The target was Immunity protein 10 of a polymorphic toxin system from Pseudomonadota.

Target sequence: MMTYDLYGVECLNLVSAKAQIEALAGILFEERDSTYHGGVYYLYGDNSSEHFVLKNNIDPYDGEPVEQEFSDYPVLLYVNATGRSLELMEILKRKAGFSLLRHEVF

Starting nanobody, numbered sequentially along its chain: QVQLQESGGGLVQAGGSLRLSCKASGITFSSVNTTWYRQAPGKERELVALILPSGSTFTVDSVKGRFTISRDNVQNTVYLEMNNLKPEDTAVYYCNADPLRRRPDYWGQGTQVTVSS

A model of the two together, with the target as the first chain:
Amino acid sequence: MMTYDLYGVECLNLVSAKAQIEALAGILFEERDSTYHGGVYYLYGDNSSEHFVLKNNIDPYDGEPVEQEFSDYPVLLYVNATGRSLELMEILKRKAGFSLLRHEVF
Amino acid sequence: QVQLQESGGGLVQAGGSLRLSCKASGITFSSVNTTWYRQAPGKERELVALILPSGSTFTVDSVKGRFTISRDNVQNTVYLEMNNLKPEDTAVYYCNADPLRRRPDYWGQGTQVTVSS
């Protein structure tokens, strides 16, 4: 079973959030630039395994939030296809101030 | 203004069952993340179960299949149903409400659960 979690981030810009997640989760993001993802974003892993996407909550076409019901969160972290959802939840919620917004199991 | 009140704790023999309740005033559980935590003597507080506004739930592996979190929106109450209790489940159990949007969490006073062998 694989879990897909969405976290909202406040008080941190994208670069600061990247640094905190790398330290806490023991990963290294790769920087990408894509109009589809609102410009610069960060990727860890690939679609065949656990992968994180860290991006601004801005649709580059119209400037509206990508996650409209969570418009108060300027930065979003997608934790995809993970087997360690609980570990990440505890780390991110306690120390980094991330808010769990969505939790789906497939 | 916001108050969370836990109840339902007590002394129970191993293999027994308890249901904890967390009743809220000043917030609506259907709009916040609600978590049960527990803290055993000499240990750090740990997450046990979580329910999101959507109704999605999450339980830790150590209690999976034994504990169930649920919410009654009419009574504005969140429950923790605990079955097949073990001595290692002995702890003070705390209800936590996270209203999101950078607002501070709210905590209940805790309720003691003691599981005897």
């Amino acid at each position: 079973m694989m879990t897909y979690d969405l976290y909202g981030v406040e008080c941190l810009n994208l670069v600061s959030a990247k640094a905190q997640i790398e330290a806490l989760a023991g990963i290294l993001f790769e920087e990408r630039d894509s109009t589809y993802h609102g410009g610069v974003y960060y990727l860890y892993g690939d679609n065949s395994s656990e992968h994180f996407v860290l991006k601004n909550n801005i649709d580059p076409y119209d400037g509206e939030p990508v996650e409209q019901e969570f418009s108060d969160y300027p930065v979003l972290l997608y934790v995809n296809a993970t087997g360690r959802s609980l570990e990440l939840m505890e780390i991110l919620k306690r120390k980094a101030g991330f808010s769990l917004l969505r939790h789906e199991v497939f | 203004q916001v108050q969370l009140q836990e109840s339902g704790g007590g002394l129970v023999q191993a293999g027994g069952s308890l249901r904890l309740s967390c009743k809220a005033s000043g917030i609506t559980f259907s709009s916040v993340n609600t978590t049960w935590y527990r803290q055993a003597p000499g240990k750090e507080r740990e997450l046990v179960a979580l329910i999101l506004p959507s109704g999605s739930t999450f339980t830790v592996d150590s209690v999976k299949g034994r504990f169930t979190i649920s919410r009654d929106n009419v009574q504005n109450t969140v429950y923790l149903e605990m079955n097949n209790l073990k001595p290692e489940d002995t702890a003070v159990y705390y209800c936590n409400a996270d209203p999101l949007r950078r607002r501070p969490d709210y905590w209940g006073q805790g309720t003691q659960v003691t599981v005897s062998s």

All structures and binding changes described here were computed, not measured.

The first trial changed binder leucine 100 to valine, and the predicted outcome was a large loss of binding. This CDR3 leucine had only grazed the target's Tyr73, Ser99, Leu100 and Leu101, yet with valine the binder could not be placed reliably. A shorter side chain that branches next to the backbone may have suited the loop poorly.

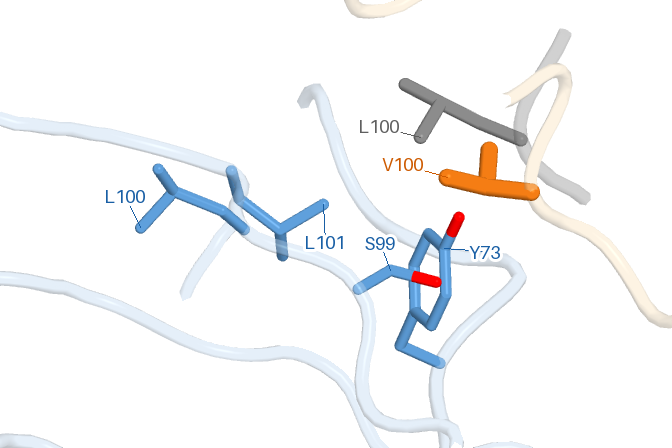
Leucine 100 to valine, with the old side chain gray, the new one orange, and target Tyr73, Ser99, Leu100 and Leu101 blue. Throughout, dashed lines are the polar contacts of just the one model drawn; a bond that most other predictions lack is treated as absent in the text.

Scoring the mutation of binder leucine 100 to aspartate suggested much poorer predicted binding. The light contacts of leucine gave way to an uncertain binding position. A negative charge may have been unwelcome in a loop that lay near the target's acidic Glu10 and Asp72.

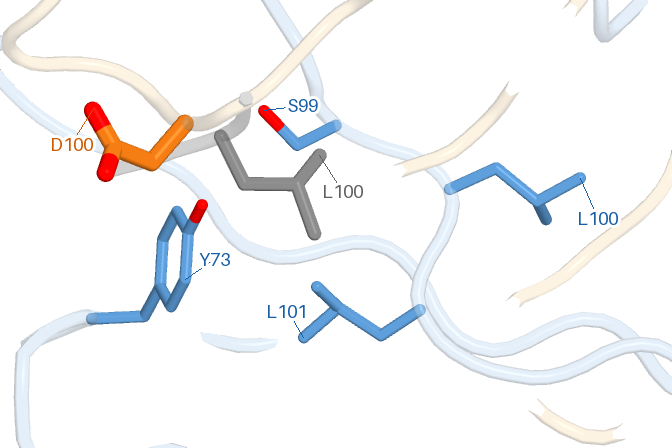
Leucine 100 to aspartate, laid onto the earlier pose beside target Tyr73, Ser99, Leu100 and Leu101.

With binder leucine 100 changed to isoleucine, predicted binding fell far behind that of the starting design, and no dependable complex emerged. Isoleucine matches leucine in size and hydrophobicity but branches where valine does, which pointed to shape as the likely difficulty.

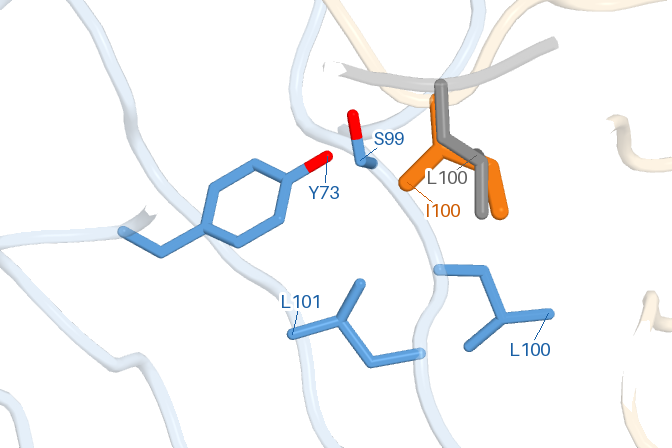
Leucine 100 to isoleucine, with target Tyr73, Ser99, Leu100 and Leu101.

The computed outcome of changing asparagine 96 to isoleucine, leucine 100 to phenylalanine and arginine 102 to lysine, all in CDR3, was a large loss of binding. Binder Asn96 had brushed target Lys93, while binder Arg102 had rested against target Glu10 and Cys11, forming a salt bridge and a backbone hydrogen bond with the glutamate. Although lysine kept the charge, the variant had no convincing placement, and the blame could not be divided among the mutations.

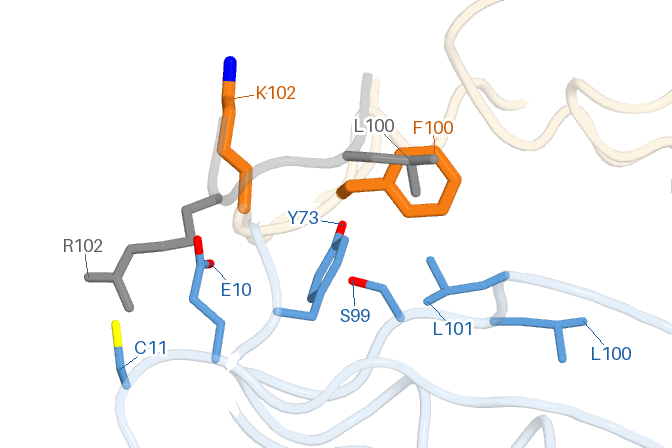
Leucine 100 to phenylalanine and arginine 102 to lysine, with target Glu10, Cys11, Tyr73 and Ser99 to Leu101.

Scoring the binder mutations threonine 35 to serine, leucine 52 to valine and leucine 100 to methionine gave a prediction of much poorer binding. Thr35 in CDR1 had scarcely reached target Lys93, but Leu52 in CDR2 had nestled against Leu100, Arg102 and His103 on a target strand. Shortening it could have weakened that packing, though the variant gave no trustworthy structure to examine.

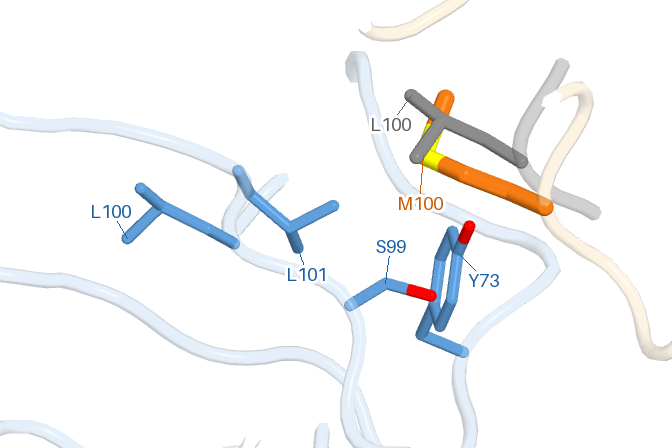
Leucine 100 to methionine, with target Tyr73, Ser99, Leu100 and Leu101.

Predicted binding by the leucine 50 to valine variant trailed that of the starting design. This CDR2 leucine had leaned on Met89 in a target helix, and with valine the binder's position became uncertain. Valine is also nonpolar, but perhaps lacked the reach to meet the methionine.

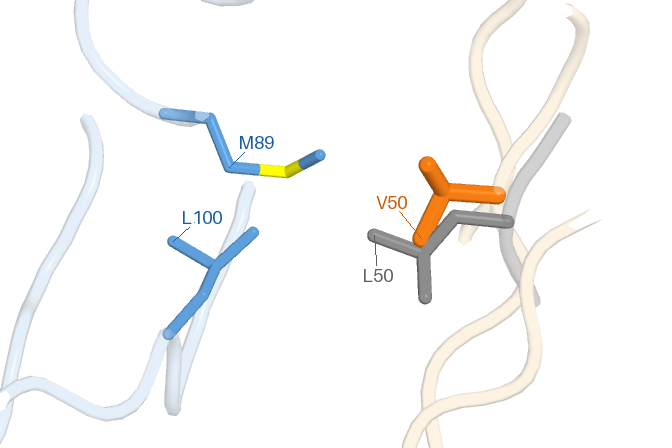
Leucine 50 to valine, with target Met89 and Leu100.

The modelled outcome of changing binder leucine 50 to asparagine was a large loss of binding, again without a reliable complex. A polar amide is a poor partner for the greasy side chain of target Met89, which may explain why asparagine cost more than valine.

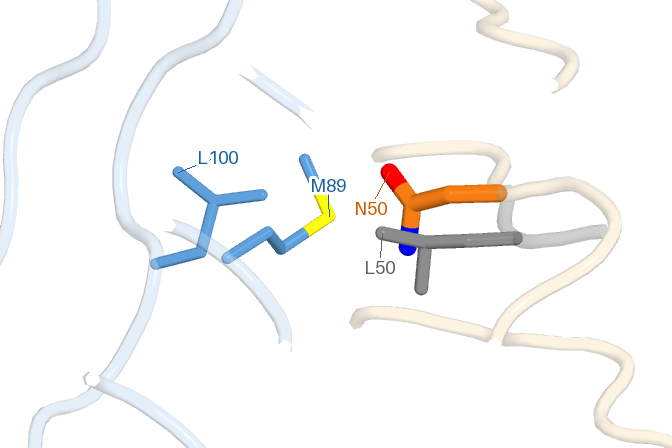
Leucine 50 to asparagine, with target Met89 and Leu100.

Scoring the binder mutations serine 56 to glycine, aspartate 98 to asparagine and leucine 100 to phenylalanine suggested far weaker binding in the model. Ser56 in CDR2 had lightly touched target His103, and Asp98 in CDR3 had formed a salt bridge with target Lys93. Removing that negative charge was one plausible cause, but it was not tested alone, and the new contacts could not be established.

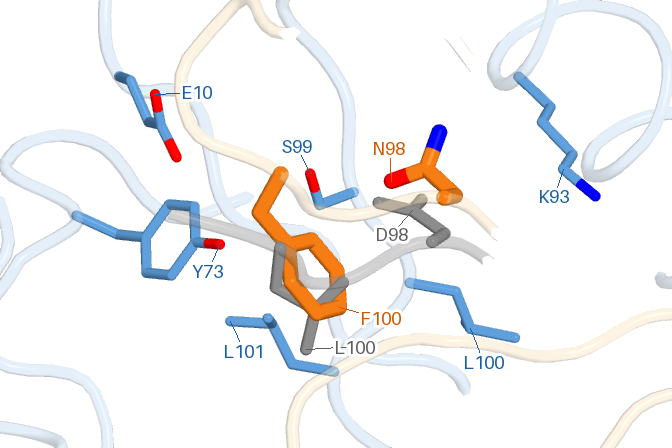
Leucine 100 to phenylalanine and aspartate 98 to asparagine, with target Glu10, Tyr73, Lys93 and Ser99 to Leu101.

With binder serine 56 changed to tyrosine, computed binding lagged far behind that of the starting design, which remained the best so far. No clear binding arrangement was found. There may have been too little room for an aromatic ring where serine had just reached target His103.

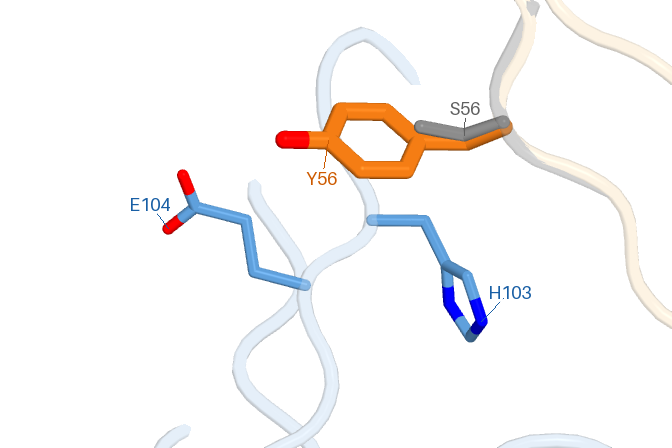
Serine 56 to tyrosine, laid onto the earlier pose beside target His103 and Glu104.

The predicted outcome of changing binder asparagine 33 to aspartate, phenylalanine 58 to aspartate and arginine 101 to histidine was a gain in binding. In CDR1, Asn33 had hydrogen bonded to the backbone of target Leu100, whereas Asp33 formed a salt bridge with target Lys93, joining binder Asp98 at that positive charge. In CDR2, Phe58 had covered target Leu86, Met89 and His103. Asp58 gave up the methionine, stayed against the other residues and added a hydrogen bond to the histidine.

In CDR3, Arg101 had lain against target Asp72 and Tyr73, with a salt bridge to Asp72 and backbone-mediated hydrogen bonds to Glu69 and Tyr73. His101 instead rested on target Glu10, Asp72 and Tyr73, hydrogen bonding to Glu10 and Tyr73. The framework also engaged the target helix, with binder Tyr37 contacting and hydrogen bonding to Glu90, and binder Leu47 meeting Met89. No single mutation could be credited, and all three were carried forward.

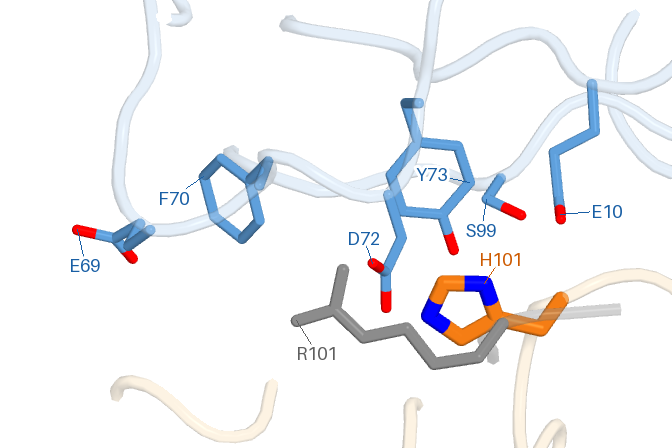
Arginine 101 to histidine, with target Glu10, Glu69, Phe70, Asp72, Tyr73 and Ser99.

Scoring the binder mutations aspartate 33 to glutamate, leucine 52 to glycine and aspartate 105 to isoleucine suggested much poorer predicted binding than that of the new best design. The variant could not be positioned with confidence. Glutamate lengthened a partner of target Lys93, glycine removed the side chain lying on the target strand, and isoleucine could not replace the salt bridge from CDR3 Asp105 to target Arg94. Any of these might have mattered.

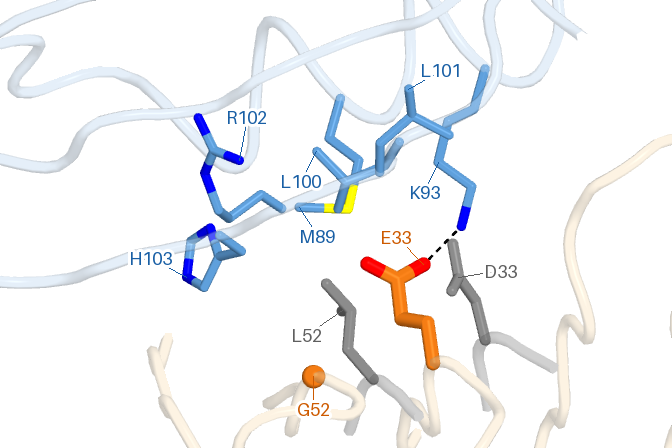
Aspartate 33 to glutamate and leucine 52 to glycine, with target Met89, Lys93 and Leu100 to His103.

When the binder combined aspartate 33 to glycine, leucine 52 to isoleucine and histidine 101 to asparagine, its modelled binding trailed that of the best design so far. Gly33 made no lasting contact, Ile52 kept target Leu100 and Arg102 but lost His103, and Asn101 only skimmed target Glu10. Binder Asp105 gained a salt bridge to target Lys93, binder Leu50 traded target His103 for Leu86, and binder Leu47 left target Met89. The new contacts apparently did not make up for those lost.

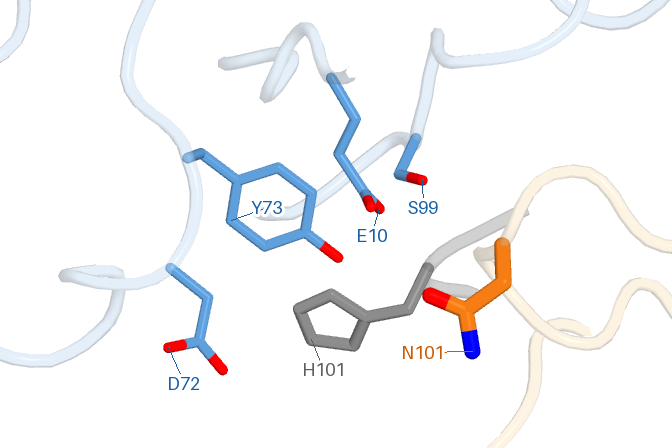
Histidine 101 to asparagine, with target Glu10, Asp72, Tyr73 and Ser99.

The expected outcome of changing aspartate 98 to arginine, histidine 101 to arginine and aspartate 105 to glycine in CDR3 was a large loss of binding, with no credible complex. The aspartates had paired with target Lys93 and Arg94. Since the starting binder had accommodated Arg101, the likelier causes were removing those acids and placing a positive charge near the lysine.

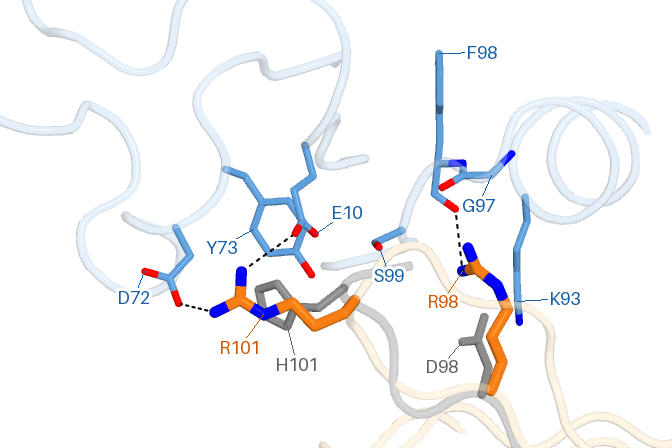
Histidine 101 to arginine and aspartate 98 to arginine, with target residues including Glu10, Asp72, Tyr73 and Lys93.

Scoring the binder mutations leucine 50 to valine, leucine 52 to isoleucine and aspartate 98 to glutamate indicated far poorer computed binding and left the interface unresolved. The leucines had together covered target Met89, Leu100, Arg102 and His103, and the aspartate had paired with target Lys93. Each mutation preserved chemical character, so length and branching probably mattered here, as Val50 alone had already suggested.

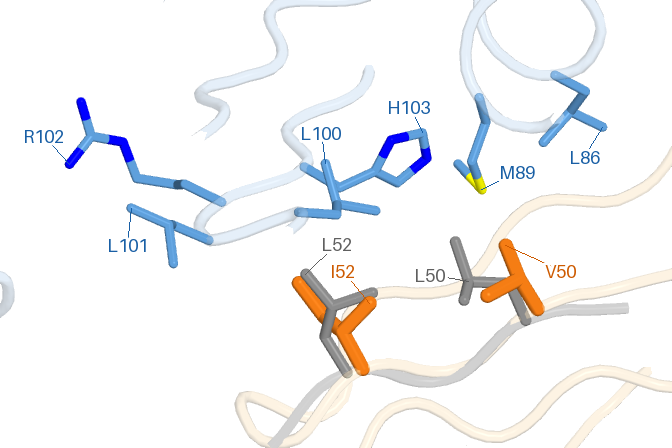
Leucine 52 to isoleucine and leucine 50 to valine, with target Leu86, Met89 and Leu100 to His103.

With binder leucine 100 changed to arginine, predicted binding far surpassed that of the best design so far. In that design the leucine had rested on target Ser99. Arginine kept this contact, reached target Leu101 and hydrogen bonded to the backbone of target Leu100, although binder Leu50 lost touch with target His103. Arginine's long, unbranched stem can lie along a strand while its tip donates a hydrogen bond to a backbone carbonyl, a combination that probably explained the gain. The mutation was kept.

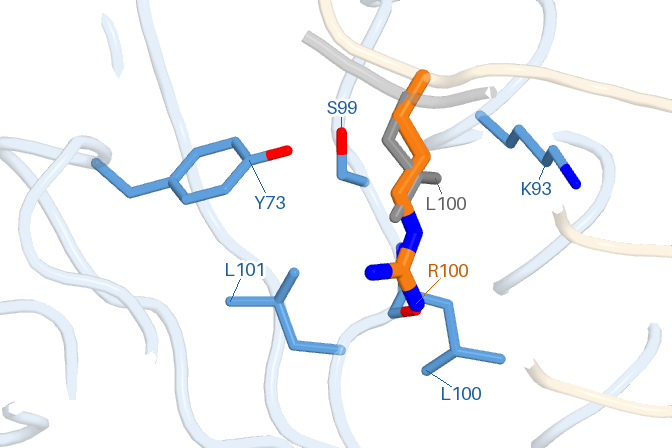
Leucine 100 to arginine, with target Tyr73, Lys93, Ser99, Leu100 and Leu101.

The computed outcome of changing binder threonine 59 to leucine, arginine 100 to asparagine and histidine 101 to arginine was a loss of binding. Position 59 in CDR2 only brushed target Leu86 either way. Asn100 stayed on target Ser99 and hydrogen bonded to Lys93, but lacked the bond to the strand's backbone. Arg101 formed salt bridges with target Glu10 and Asp72, while packing was lost between binder Leu52 and target Arg102, and between binder Arg102 and target Glu10. Extra salt bridges thus did not guarantee a better design.

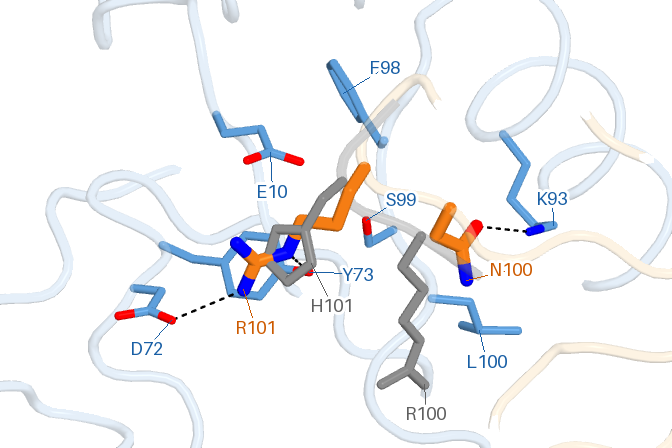
Histidine 101 to arginine and arginine 100 to asparagine, with target residues including Glu10, Asp72, Tyr73, Lys93 and Ser99.

Scoring the binder mutations aspartate 33 to threonine, aspartate 98 to valine and arginine 100 to leucine suggested much weaker modelled binding. Thr33 just grazed target Leu100, and Val98 touched target Lys93 without balancing its charge. Binder Tyr37 and Asn96 hydrogen bonded to that lysine, probably a weak substitute for the lost salt bridges. The restored leucine only skirted target Tyr73 and Ser99, so the loss could not be assigned to the missing acids alone.

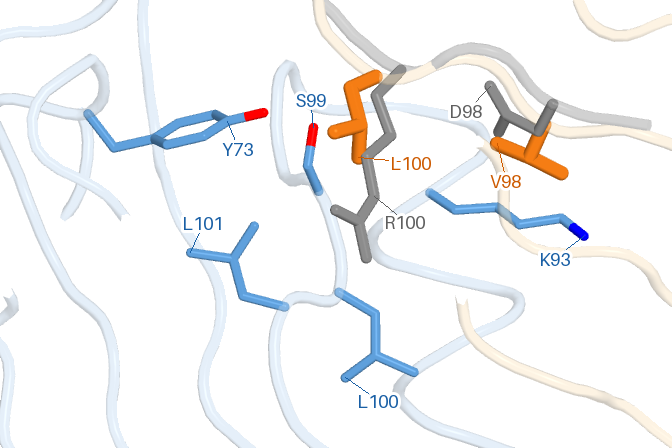
Arginine 100 to leucine and aspartate 98 to valine, with target Tyr73, Lys93 and Ser99 to Leu101.

Predicted binding by the leucine 52 to threonine variant fell far short of the best design so far. Binder Leu52 had spanned target Leu100, Arg102 and His103, whereas the smaller, more polar threonine hardly reached His103. Binder Leu50 regained contact with that histidine, but binder Arg102 lost a hydrogen bond to the backbone of target Ala96. This single mutation gave the clearest sign that the strand favored a substantial nonpolar partner.

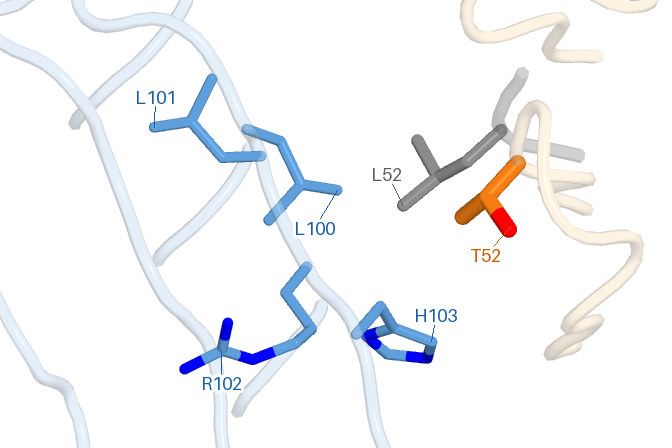
Leucine 52 to threonine, with target Leu100, Leu101, Arg102 and His103.

The predicted outcome of changing threonine 57 to serine in CDR2 was a gain in binding. Both residues made only glancing contact with target His103. Nearby, binder Leu50 took over from binder Asp58 in touching target Leu86. Removing a methyl group may have let the loop settle differently, but the contacts did not clearly explain the gain. The mutation was retained.

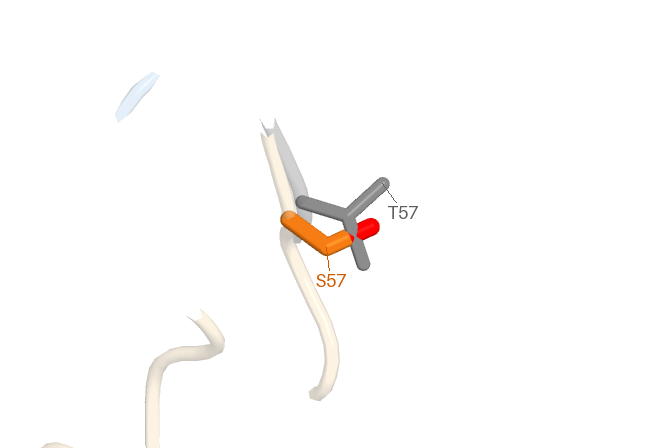
Threonine 57 to serine, with no target residue close enough to be drawn.

The best design overall carried Asp33, Ser57, Asp58, Arg100 and His101. It was predicted to bind far better than the starting nanobody, through a confidently modelled interface.

Final sequence: QVQLQESGGGLVQAGGSLRLSCKASGITFSSVDTTWYRQAPGKERELVALILPSGSSDTVDSVKGRFTISRDNVQNTVYLEMNNLKPEDTAVYYCNADPRHRRPDYWGQGTQVTVSS

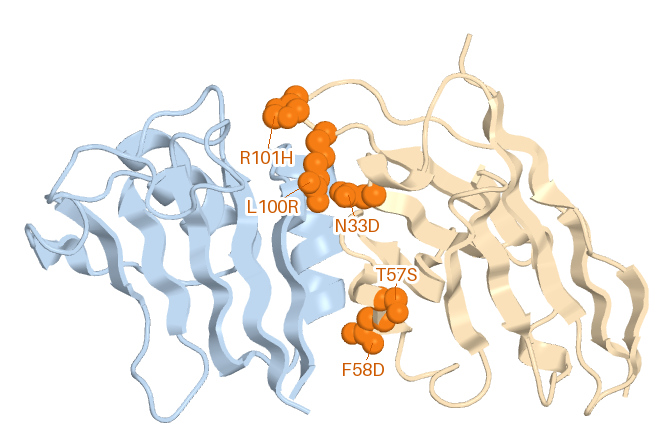
The final complex, with the target pale blue, the binder pale orange and the side chains that differ from the start as orange spheres.

Against the target helix, the predictions favored acids for the basic residues and leucines for the nonpolar ones. Binder Asp33 and Asp98 paired with target Lys93, and binder Asp105 with target Arg94. Binder Leu47 and Leu50 covered target Leu86 and Met89, while binder Tyr37 hydrogen bonded to target Glu90 and Arg94.

Along the target strand, they favored leucine at binder position 52 for packing and arginine at 100 to reach the backbone, with small polar residues, Ser56, Ser57 and Asp58, near target His103. At the target loops, binder His101 met Glu10, Asp72 and Tyr73, and binder Arg102 met Glu10 and Cys11. Single mutations supported the choices at binder positions 50, 52, 56, 57 and 100, whereas the rest relied on contacts or combined mutations.

The predictions argued against shortening binder Leu50 or Leu52 or making them polar, against tyrosine at 56, and against valine, isoleucine or aspartate at 100. Every combination that altered an acid facing target Lys93 or Arg94 also fared worse. Even lightly contacting positions and chemically similar replacements called for care.